Designing a nanobody against an ASCH domain-containing protein

The target is an ASCH domain-containing protein from Actinomycetes, possibly just one domain of it.

Target sequence: MSDAGAQVIRFHRMHYDAVVSGEKVTTVRWREDLRVGPATFVFDEHPTAVPLAGRVTSVRRHLLADLTPEDAHQPPGTDMDLFAEQLRENHYPTMPASASVEVAEIELEGVVPVG

The site spans helices, strands and loops, and mixes hydrophobic side chains with polar and charged ones. The binder is a nanobody, a single antibody domain whose variable loops are CDR1, CDR2 and CDR3.

Starting nanobody: QVQLQESGGGLVQPGGSLRLSCAASGFTFSDYYMSWVRQAPGEGREWVSAINQSGGKTYYADSVKGRFTIARDNVKNTLYLLMDSLKSDDTAVYYCARLSPDGYDFLYFDIWGQGTQVTVSS

The two are predicted to dock like this:
């Protein structure tokens, strides 16, 4: 029986090309309980994308207040208060300062880098 | 059409000051966080600074804190970067960039300017 409870990871439609090309390999989430293993990637409101088979290859949990640019796969010197404010404003308006976030590495099944 | 156009770069001596401007058009400027990003020759892009929609909150890379000031004028649709105490390692092309509101990769810059060259040399 296929696992109908396999985790679903939703992305904004603009990330489709980057996920397919392998340029986007990290995502940061709060209270989504991501786990290592198979996942279905869904691109909300994308005009042509179908759900893609993928996987989460690692999950690390960090206190938001302790998160470094390297932990979040951000350029060196990034202001992590800005990171937290953007994450809160855009996706998690009730996320407290004491939150623990999930940093997940992802890959698409069968994707070949285009060189 | 959405555009960002930087100006104000140039040659300056160490310890000098410079003011960059970025004119925005084709979108509602005041709805977006805006950012400066720089790229030195032969290196990757380095995020420098960001400012929220109203200008009430500002953010800086550690390498520029205390020396650079980001500001915006939502009437003129213009972003600014005031650079003081310039050093040789501030030499770079400086880009104005719009932050995407999507939050998953919070420093995702969906619109970029053409860049303006800043050269700090003795």
């Amino acid at each position: 029986m296929s696992d109908a409870g396999a985790q679903v990871i939703r992305f904004h439609r603009m990330h489709y090309d980057a996920v397919v090309s392998g340029e986007k390999v990290t995502t940061v989430r709060w209270r989504e309980d991501l786990r290592v293993g198979p996942a279905t990637f869904v691109f909300d409101e994308h005009p042509t994308a179908v759900p893609l088979a993928g996987r989460v290859t690692s999950v690390r949990r960090h206190l938001l207040a302790d998160l470094t640019p390297e932990d979040a796969h951000q350029p060196p010197g990034t202001d992590m208060d800005l990171f937290a404010e953007q994450l809160r404003e855009n996706h998690y308006p009730t996320m407290p300062a004491s939150a623990s976030v999930e940093v997940a590495e992802i890959e698409l099944e069968g994707v070949v880098p285009v060189g | 059409q959405v555009q960002l156009q930087e100006s104000g770069g140039g040659l300056v001596q160490p310890g000098g000051s410079l003011r960059l401007s970025c004119a925005a058009s084709g979108f509602t400027f005041s709805d977006y966080y805006m950012s400066w990003v720089r790229q030195a020759p032969g290196e990757g892009r380095e995020w420098v600074s960001a400012i929220n929609q109203s200008g009430g909150k500002t953010y800086y890379a550690d390498s520029v804190k205390g020396r650079f000031t980001i500001a915006r004028d939502n009437v003129k649709n213009t972003l600014y970067l005031l650079m003081d105490s310039l050093k040789s390692d501030d030499t770079a092309v400086y880009y104005c960039a719009r932050l995407s509101p999507d939050g998953y990769d919070f420093l995702y810059f969906d619109i970029w300017g053409q860049g303006t060259q800043v050269t700090v040399s003795s």

Residues are numbered sequentially along each chain, not by an antibody scheme. All structures and binding effects here are computed rather than measured, and may be mistaken. Each variant is made from, and compared with, the baseline, meaning the best design so far.

1. What does serine in place of Gly103 do in CDR3? Result: The substitution is predicted to be neutral. A backbone hydrogen bond moves from target His91 to Asn90, and binder Tyr104 loses contact with target Arg29. The exchange brings no apparent advantage, and glycine stays.

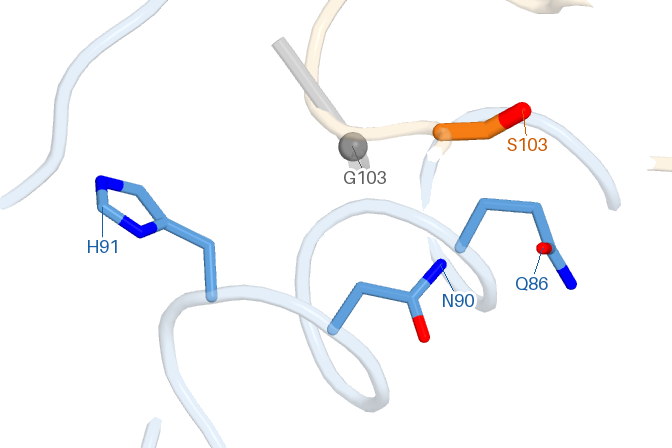
Serine in place of Gly103 near target Gln86, Asn90 and His91, with the old residue gray, the new one orange and the target's residues blue. The close-ups each come from a single predicted structure, whose polar contacts are dashed; the text follows the consensus of the predictions, so the two can differ.

2. How does asparagine in place of Tyr104, also in CDR3, fare? Result: It is about level by the score, and the baseline is unchanged. Tyrosine lies against target Arg29 and His91, but the variant cannot be placed reliably on the target, so contacts do not explain the tie.

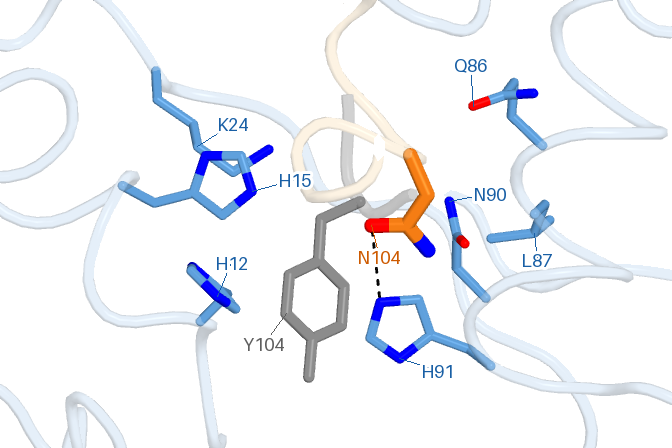
Asparagine in place of Tyr104, with target residues including His12, Asn90 and His91.

3. What about arginine in place of Tyr33 in CDR1, with serine in place of Asp102 in CDR3? Result: The pair is predicted to weaken binding. In the baseline, Tyr33 touches target Leu82, Gln86 and Glu89, hydrogen-bonding to the glutamate, while Asp102 meets target His12 and Met14. The variant has no dependable bound model, and neither substitution can be blamed alone.

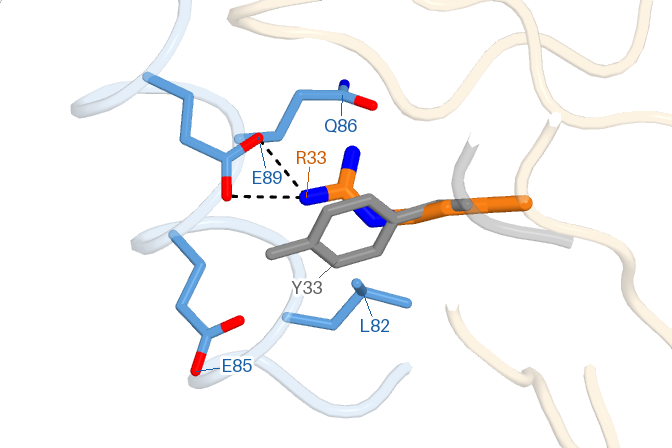
Arginine in place of Tyr33, with target Leu82, Glu85, Gln86 and Glu89.

4. What follows from glutamine in place of Asp105 in CDR3? Result: The predicted effect is negative. Aspartate forms a salt bridge with target Lys24, which an uncharged amide cannot reproduce. That is a plausible cause, although the variant's own contacts are uncertain.

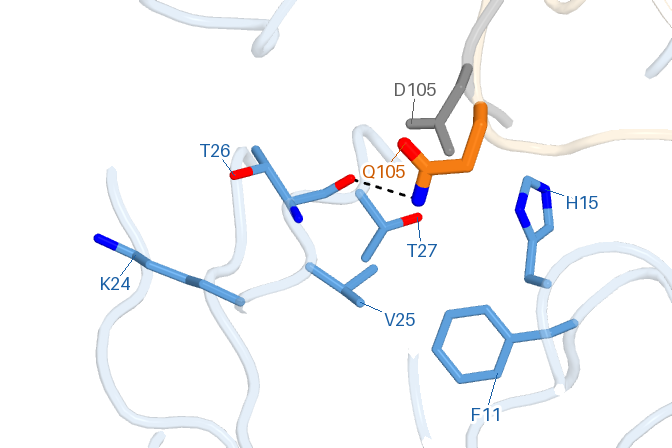
Glutamine in place of Asp105, with target residues including His15, Lys24 and Thr27.

5. What happens with isoleucine in place of Tyr33 and, in CDR3, valine in place of Ser100? Result: The pair is predicted to strengthen binding and enters the baseline. Ile33 keeps contact with target Gln86 but gives up Leu82 and Glu89. Where serine only grazes target Met14, Gln86 and Asn90, valine settles against Met14, a suitably hydrophobic partner. Elsewhere, framework Trp47 leaves target Leu82 and gains a backbone hydrogen bond with Pro76, CDR2 Tyr59 bonds to target Glu85, and binder Tyr104 reaches target Arg10. The gain cannot be assigned to either substitution alone.

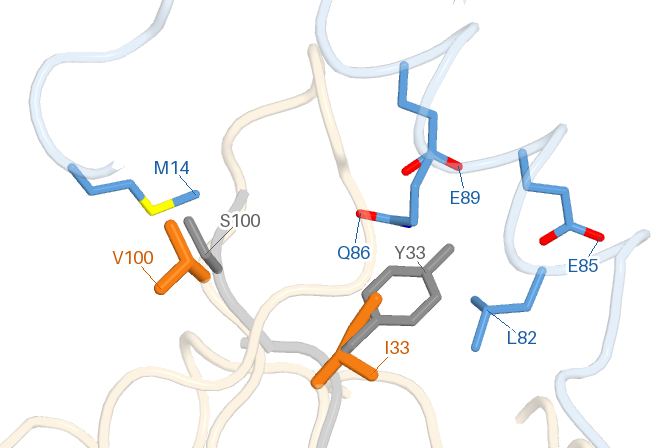
Isoleucine in place of Tyr33 and valine in place of Ser100, with target Met14, Leu82, Glu85, Gln86 and Glu89.

6. How does CDR3 respond to proline in place of Leu107? Result: The change is computed to be favorable and is carried forward. Proline retains leucine's contacts with target Phe83 and Gln86, though not Leu82. Binder Asp102 leaves target His12 and hydrogen-bonds to His15. Binder Tyr104 trades its packing on target Arg29 and backbone bond to His91 for a backbone bond to Arg29 and a hydrogen bond to Asp44. Proline restricts the backbone, so it may favor a loop shape that suits these new bonds.

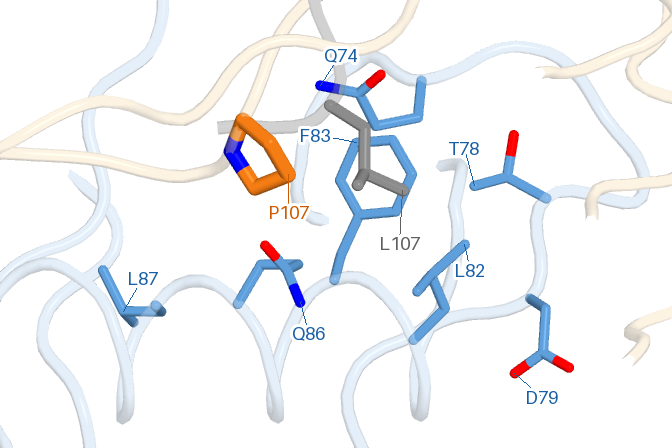
Proline in place of Leu107, with target residues including Leu82, Phe83 and Gln86.

7. What does serine in place of Gly103 do on this baseline? Result: It is now predicted to be beneficial, and is kept. The backbone bond to target His91 persists, and binder Asp102 gains contact with target Met14. Serine is less flexible than glycine and may steady the rearranged loop. Its neutral showing in variant 1 suggests that the benefit depends on the substitutions adopted since.

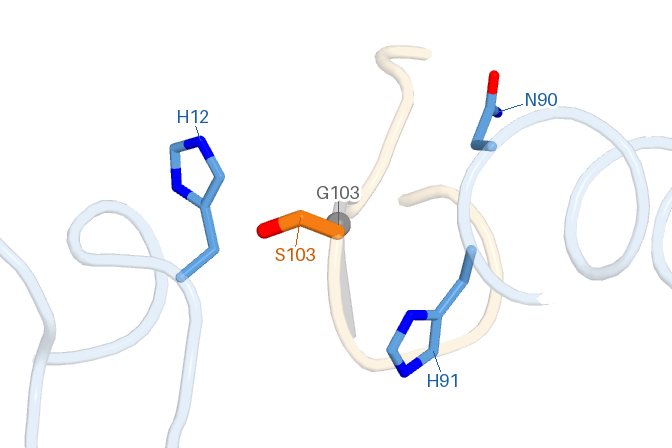
Serine in place of Gly103, with target His12, Asn90 and His91.

8. What comes of asparagine in place of Pro107 together with glutamine in place of Tyr108, both in CDR3? Result: The variant is far inferior by the score. Proline rests on target Phe83 and Gln86, and tyrosine on Met14 and His15. Flexible amides may sacrifice both packing and loop shape, but no reliable complex emerges, and their effects cannot be separated.

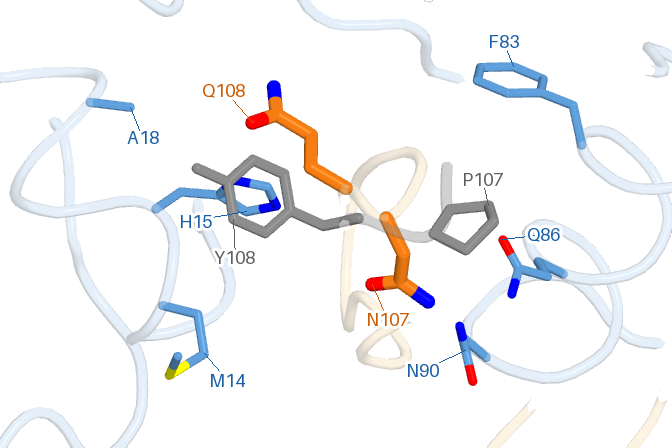
Asparagine in place of Pro107 and glutamine in place of Tyr108, with target residues including Met14, His15, Phe83 and Gln86.

9. How does glutamine in place of Asp105 fare in the present loop? Result: It is predicted to weaken binding greatly. Besides its salt bridge to target Lys24, aspartate now hydrogen-bonds to Thr27 and the backbone of Val28. The variant's placement is uncertain, but a longer, neutral side chain probably fits this network poorly.

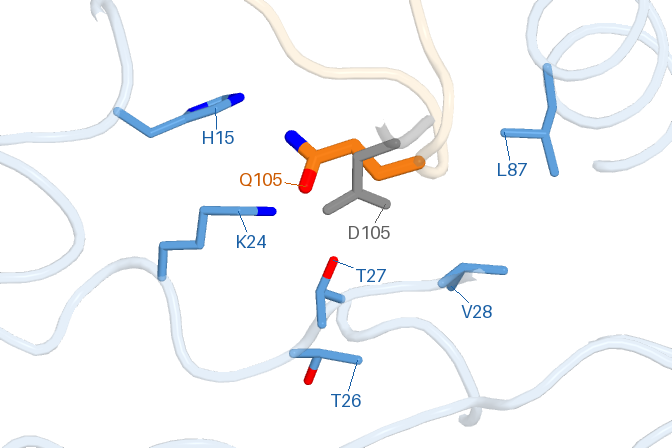
Glutamine in place of Asp105, overlaid on the baseline's pose, with target residues including Lys24, Thr27 and Val28.

10. What does serine in place of Asp102 do by itself? Result: The predicted effect is strongly negative. Aspartate's contact with target Met14 and hydrogen bond to His15 give way to a backbone bond to Asn90. Binder Tyr59, Pro101 and Tyr104 also lose contacts, and gains by binder Tyr32 and Tyr108 evidently do not compensate. Serine may be too short to reach the histidine.

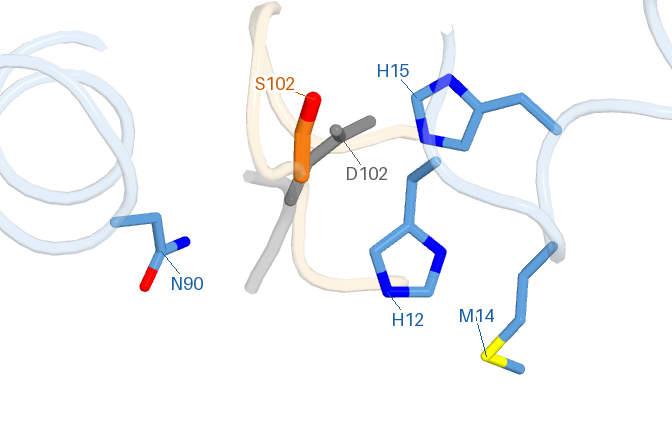
Serine in place of Asp102, with target His12, Met14, His15 and Asn90.

11. And leucine in place of Asp102? Result: It is predicted to be highly deleterious. Leucine touches target His12, Met14 and His15, but its side chain cannot hydrogen-bond. Binder Ser103 loses its bond to target His91, and binder Pro101 and Tyr108 lose packing. Both serine and leucine forfeit the His15 bond, suggesting that this polar pairing matters more than added bulk.

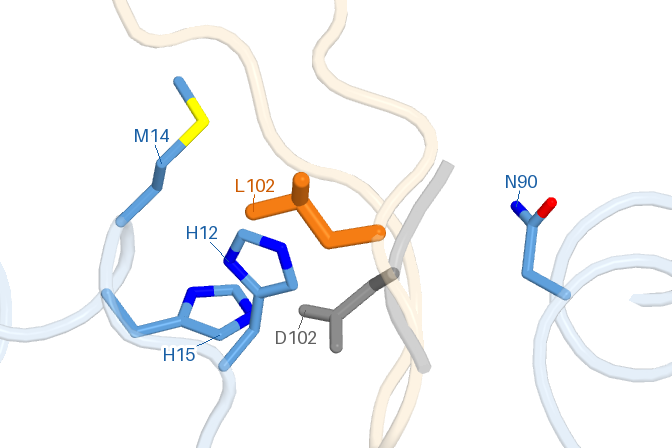
Leucine in place of Asp102, with target His12, Met14, His15 and Asn90.

12. What is the effect of leucine in place of Phe106 with glutamate in place of Phe109, both in CDR3? Result: The combination is computed to be very unfavorable. Phe106 by now occupies a hydrophobic pocket of target Val28, Leu64, Leu67, Ala72, Met80, Phe83 and Leu87, and Phe109 also leans on Phe83. Leucine may underfill the pocket, and glutamate may put charge against a nonpolar surface, but there is no trustworthy pose to confirm either idea.

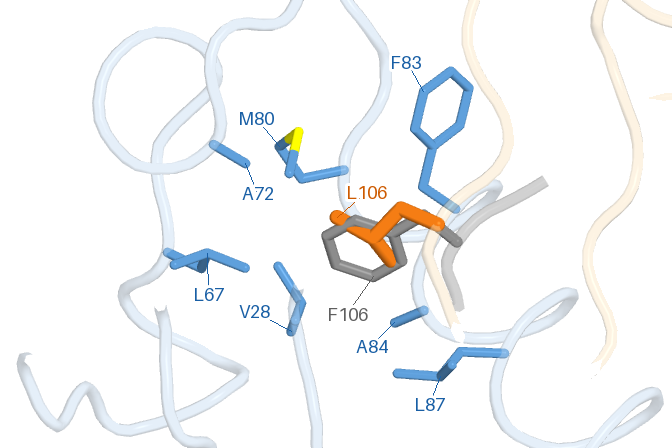
Leucine in place of Phe106, with target residues including Val28, Met80, Phe83 and Leu87.

13. What happens with tryptophan in place of Val100? Result: Binding is predicted to weaken sharply. Valine fits against target Met14, whereas the variant finds no convincing bound arrangement. The much larger ring may crowd the interface or distort the loop.

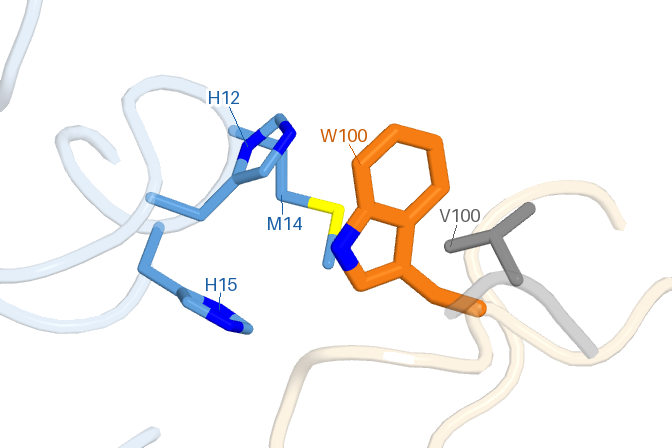
Tryptophan in place of Val100, overlaid on the baseline's pose, with target His12, Met14 and His15.

14. How does proline in place of Tyr104 compare? Result: By the score, it is far inferior. Tyrosine lies against target Arg10, Phe11, His12 and Asp44, with a hydrogen bond to Asp44 and a backbone bond to Arg29. Proline lacks the aromatic ring, hydroxyl and backbone NH, any of which could matter; its own contacts are unresolved.

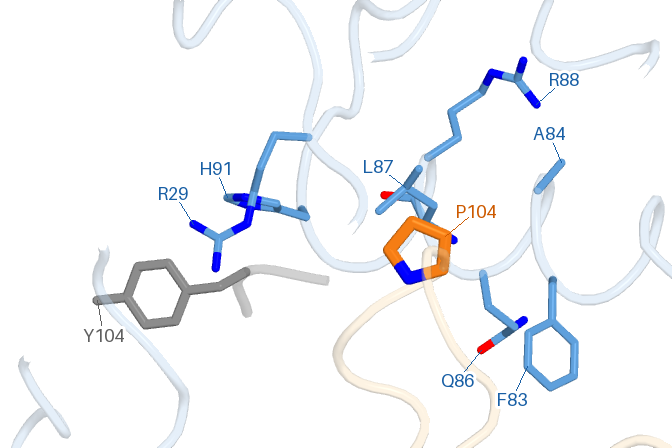
Proline in place of Tyr104, overlaid on the baseline's pose, with target residues including Arg29, Leu87 and His91.

15. What about leucine in place of both Phe106 and Tyr108? Result: This is predicted to be strongly deleterious. The binder shifts on the target. Leu106 retains only target Leu87 from the pocket, Leu108 makes no lasting contact where tyrosine meets target Met14 and His15, and binder Asp102 leaves Met14. Aromatic size may matter at either position or both.

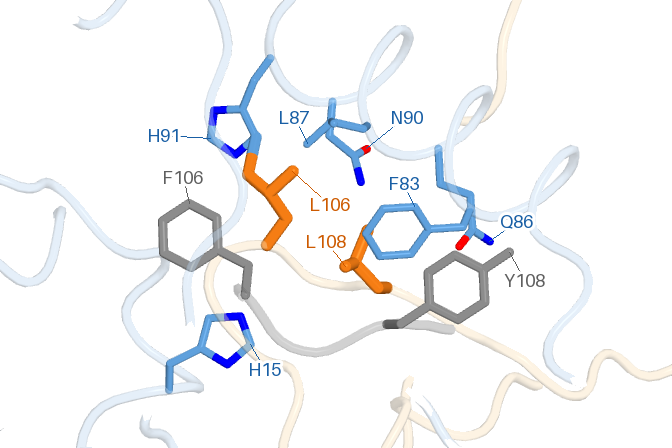
Leucine in place of Phe106 and Tyr108, with the baseline binder overlaid on the new pose and target residues including His15, Phe83 and Leu87.

16. What does phenylalanine in place of Tyr104 do? Result: It is computed to be highly unfavorable. The residue keeps tyrosine's packing and backbone bond to target Arg29, and even adds His91, but the hydrogen bond to Asp44 disappears. Binder Tyr59, Pro101 and Asp102 lose contacts, while binder Tyr32 and Phe109 gain some. Since only the hydroxyl is removed, its bond to Asp44 is the likely key. That bond is absent from the starting design, which may explain why variant 2 tolerates asparagine.

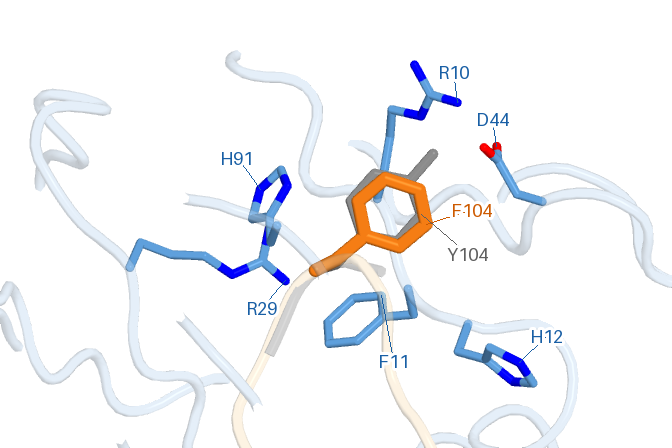
Phenylalanine in place of Tyr104, with target Arg10, Phe11, His12, Arg29, Asp44 and His91.

17. How does alanine in place of Ser103 fare? Result: Its predicted effect is negative. The backbone bond to target His91 remains, and the contacts do not explain the preference for serine.

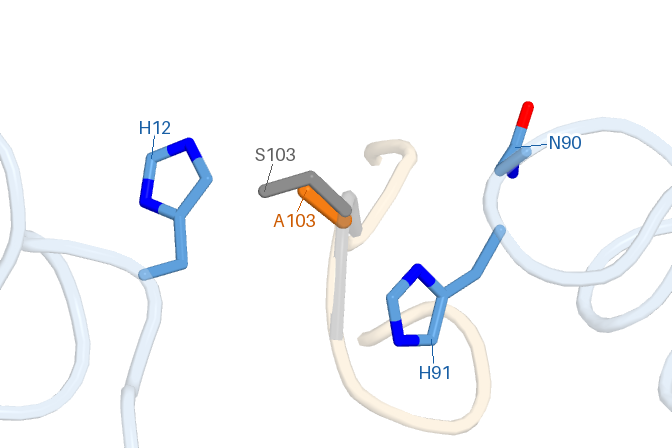
Alanine in place of Ser103, with target His12, Asn90 and His91.

18. What follows from threonine in place of Pro101 in CDR3? Result: It is predicted to weaken binding greatly. The residue's contact moves from target Asn90 to Gln86, binder Tyr108 loses target Met14, and binder Phe109 gains target Pro75. These changes further along the loop suggest that proline helps hold its shape.

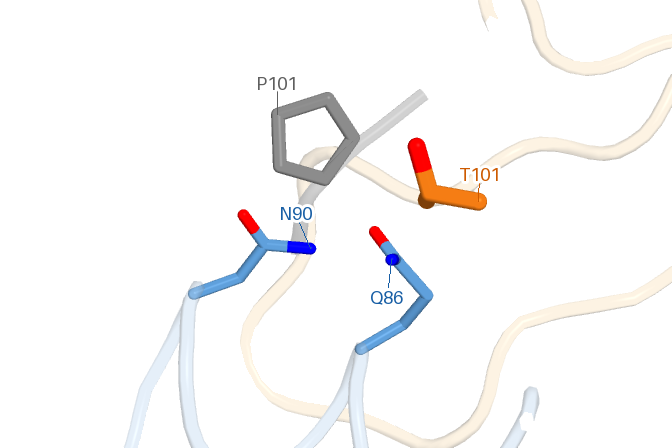
Threonine in place of Pro101, with target Gln86 and Asn90.

The best design is variant 7, carrying isoleucine in place of Tyr33, valine in place of Ser100, serine in place of Gly103 and proline in place of Leu107. It is far superior to the start by the score, and its interface is predicted with moderate confidence.

Final nanobody: QVQLQESGGGLVQPGGSLRLSCAASGFTFSDYIMSWVRQAPGEGREWVSAINQSGGKTYYADSVKGRFTIARDNVKNTLYLLMDSLKSDDTAVYYCARLVPDSYDFPYFDIWGQGTQVTVSS

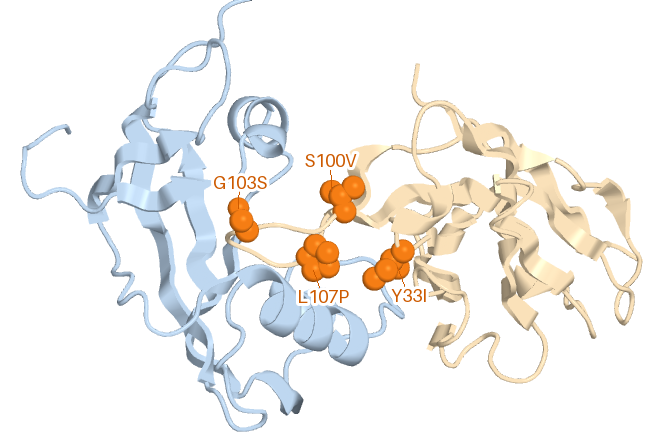
The whole final complex, with the target pale blue, the binder pale orange and side chains that differ from the start as orange spheres.

What, then, does this target want from a binder? The predictions favor an interface carried mainly by CDR3, with specific polar partners: Asp102 for target His15, the hydroxyl of Tyr104 for target Asp44, and Asp105 for target Lys24, Thr27 and Val28. They also favor keeping aromatic rings, with Phe106 in the hydrophobic pocket, Tyr108 against target Met14 and His15, and Phe109 against target Phe83, although these positions are tested only in paired substitutions.

Prolines at binder positions 101 and 107 appear to shape the loop, and serine is preferred at 103 in that setting. Compact hydrophobic residues at 33 and 100 are favored as a pair. Outside CDR3, binder Trp47, Lys57 and Tyr59 make modelled contacts whose importance is untested. The predictions argue against removing either aspartate's charge or the Tyr104 hydroxyl, replacing the prolines or aromatic rings, or putting a very bulky residue at position 100.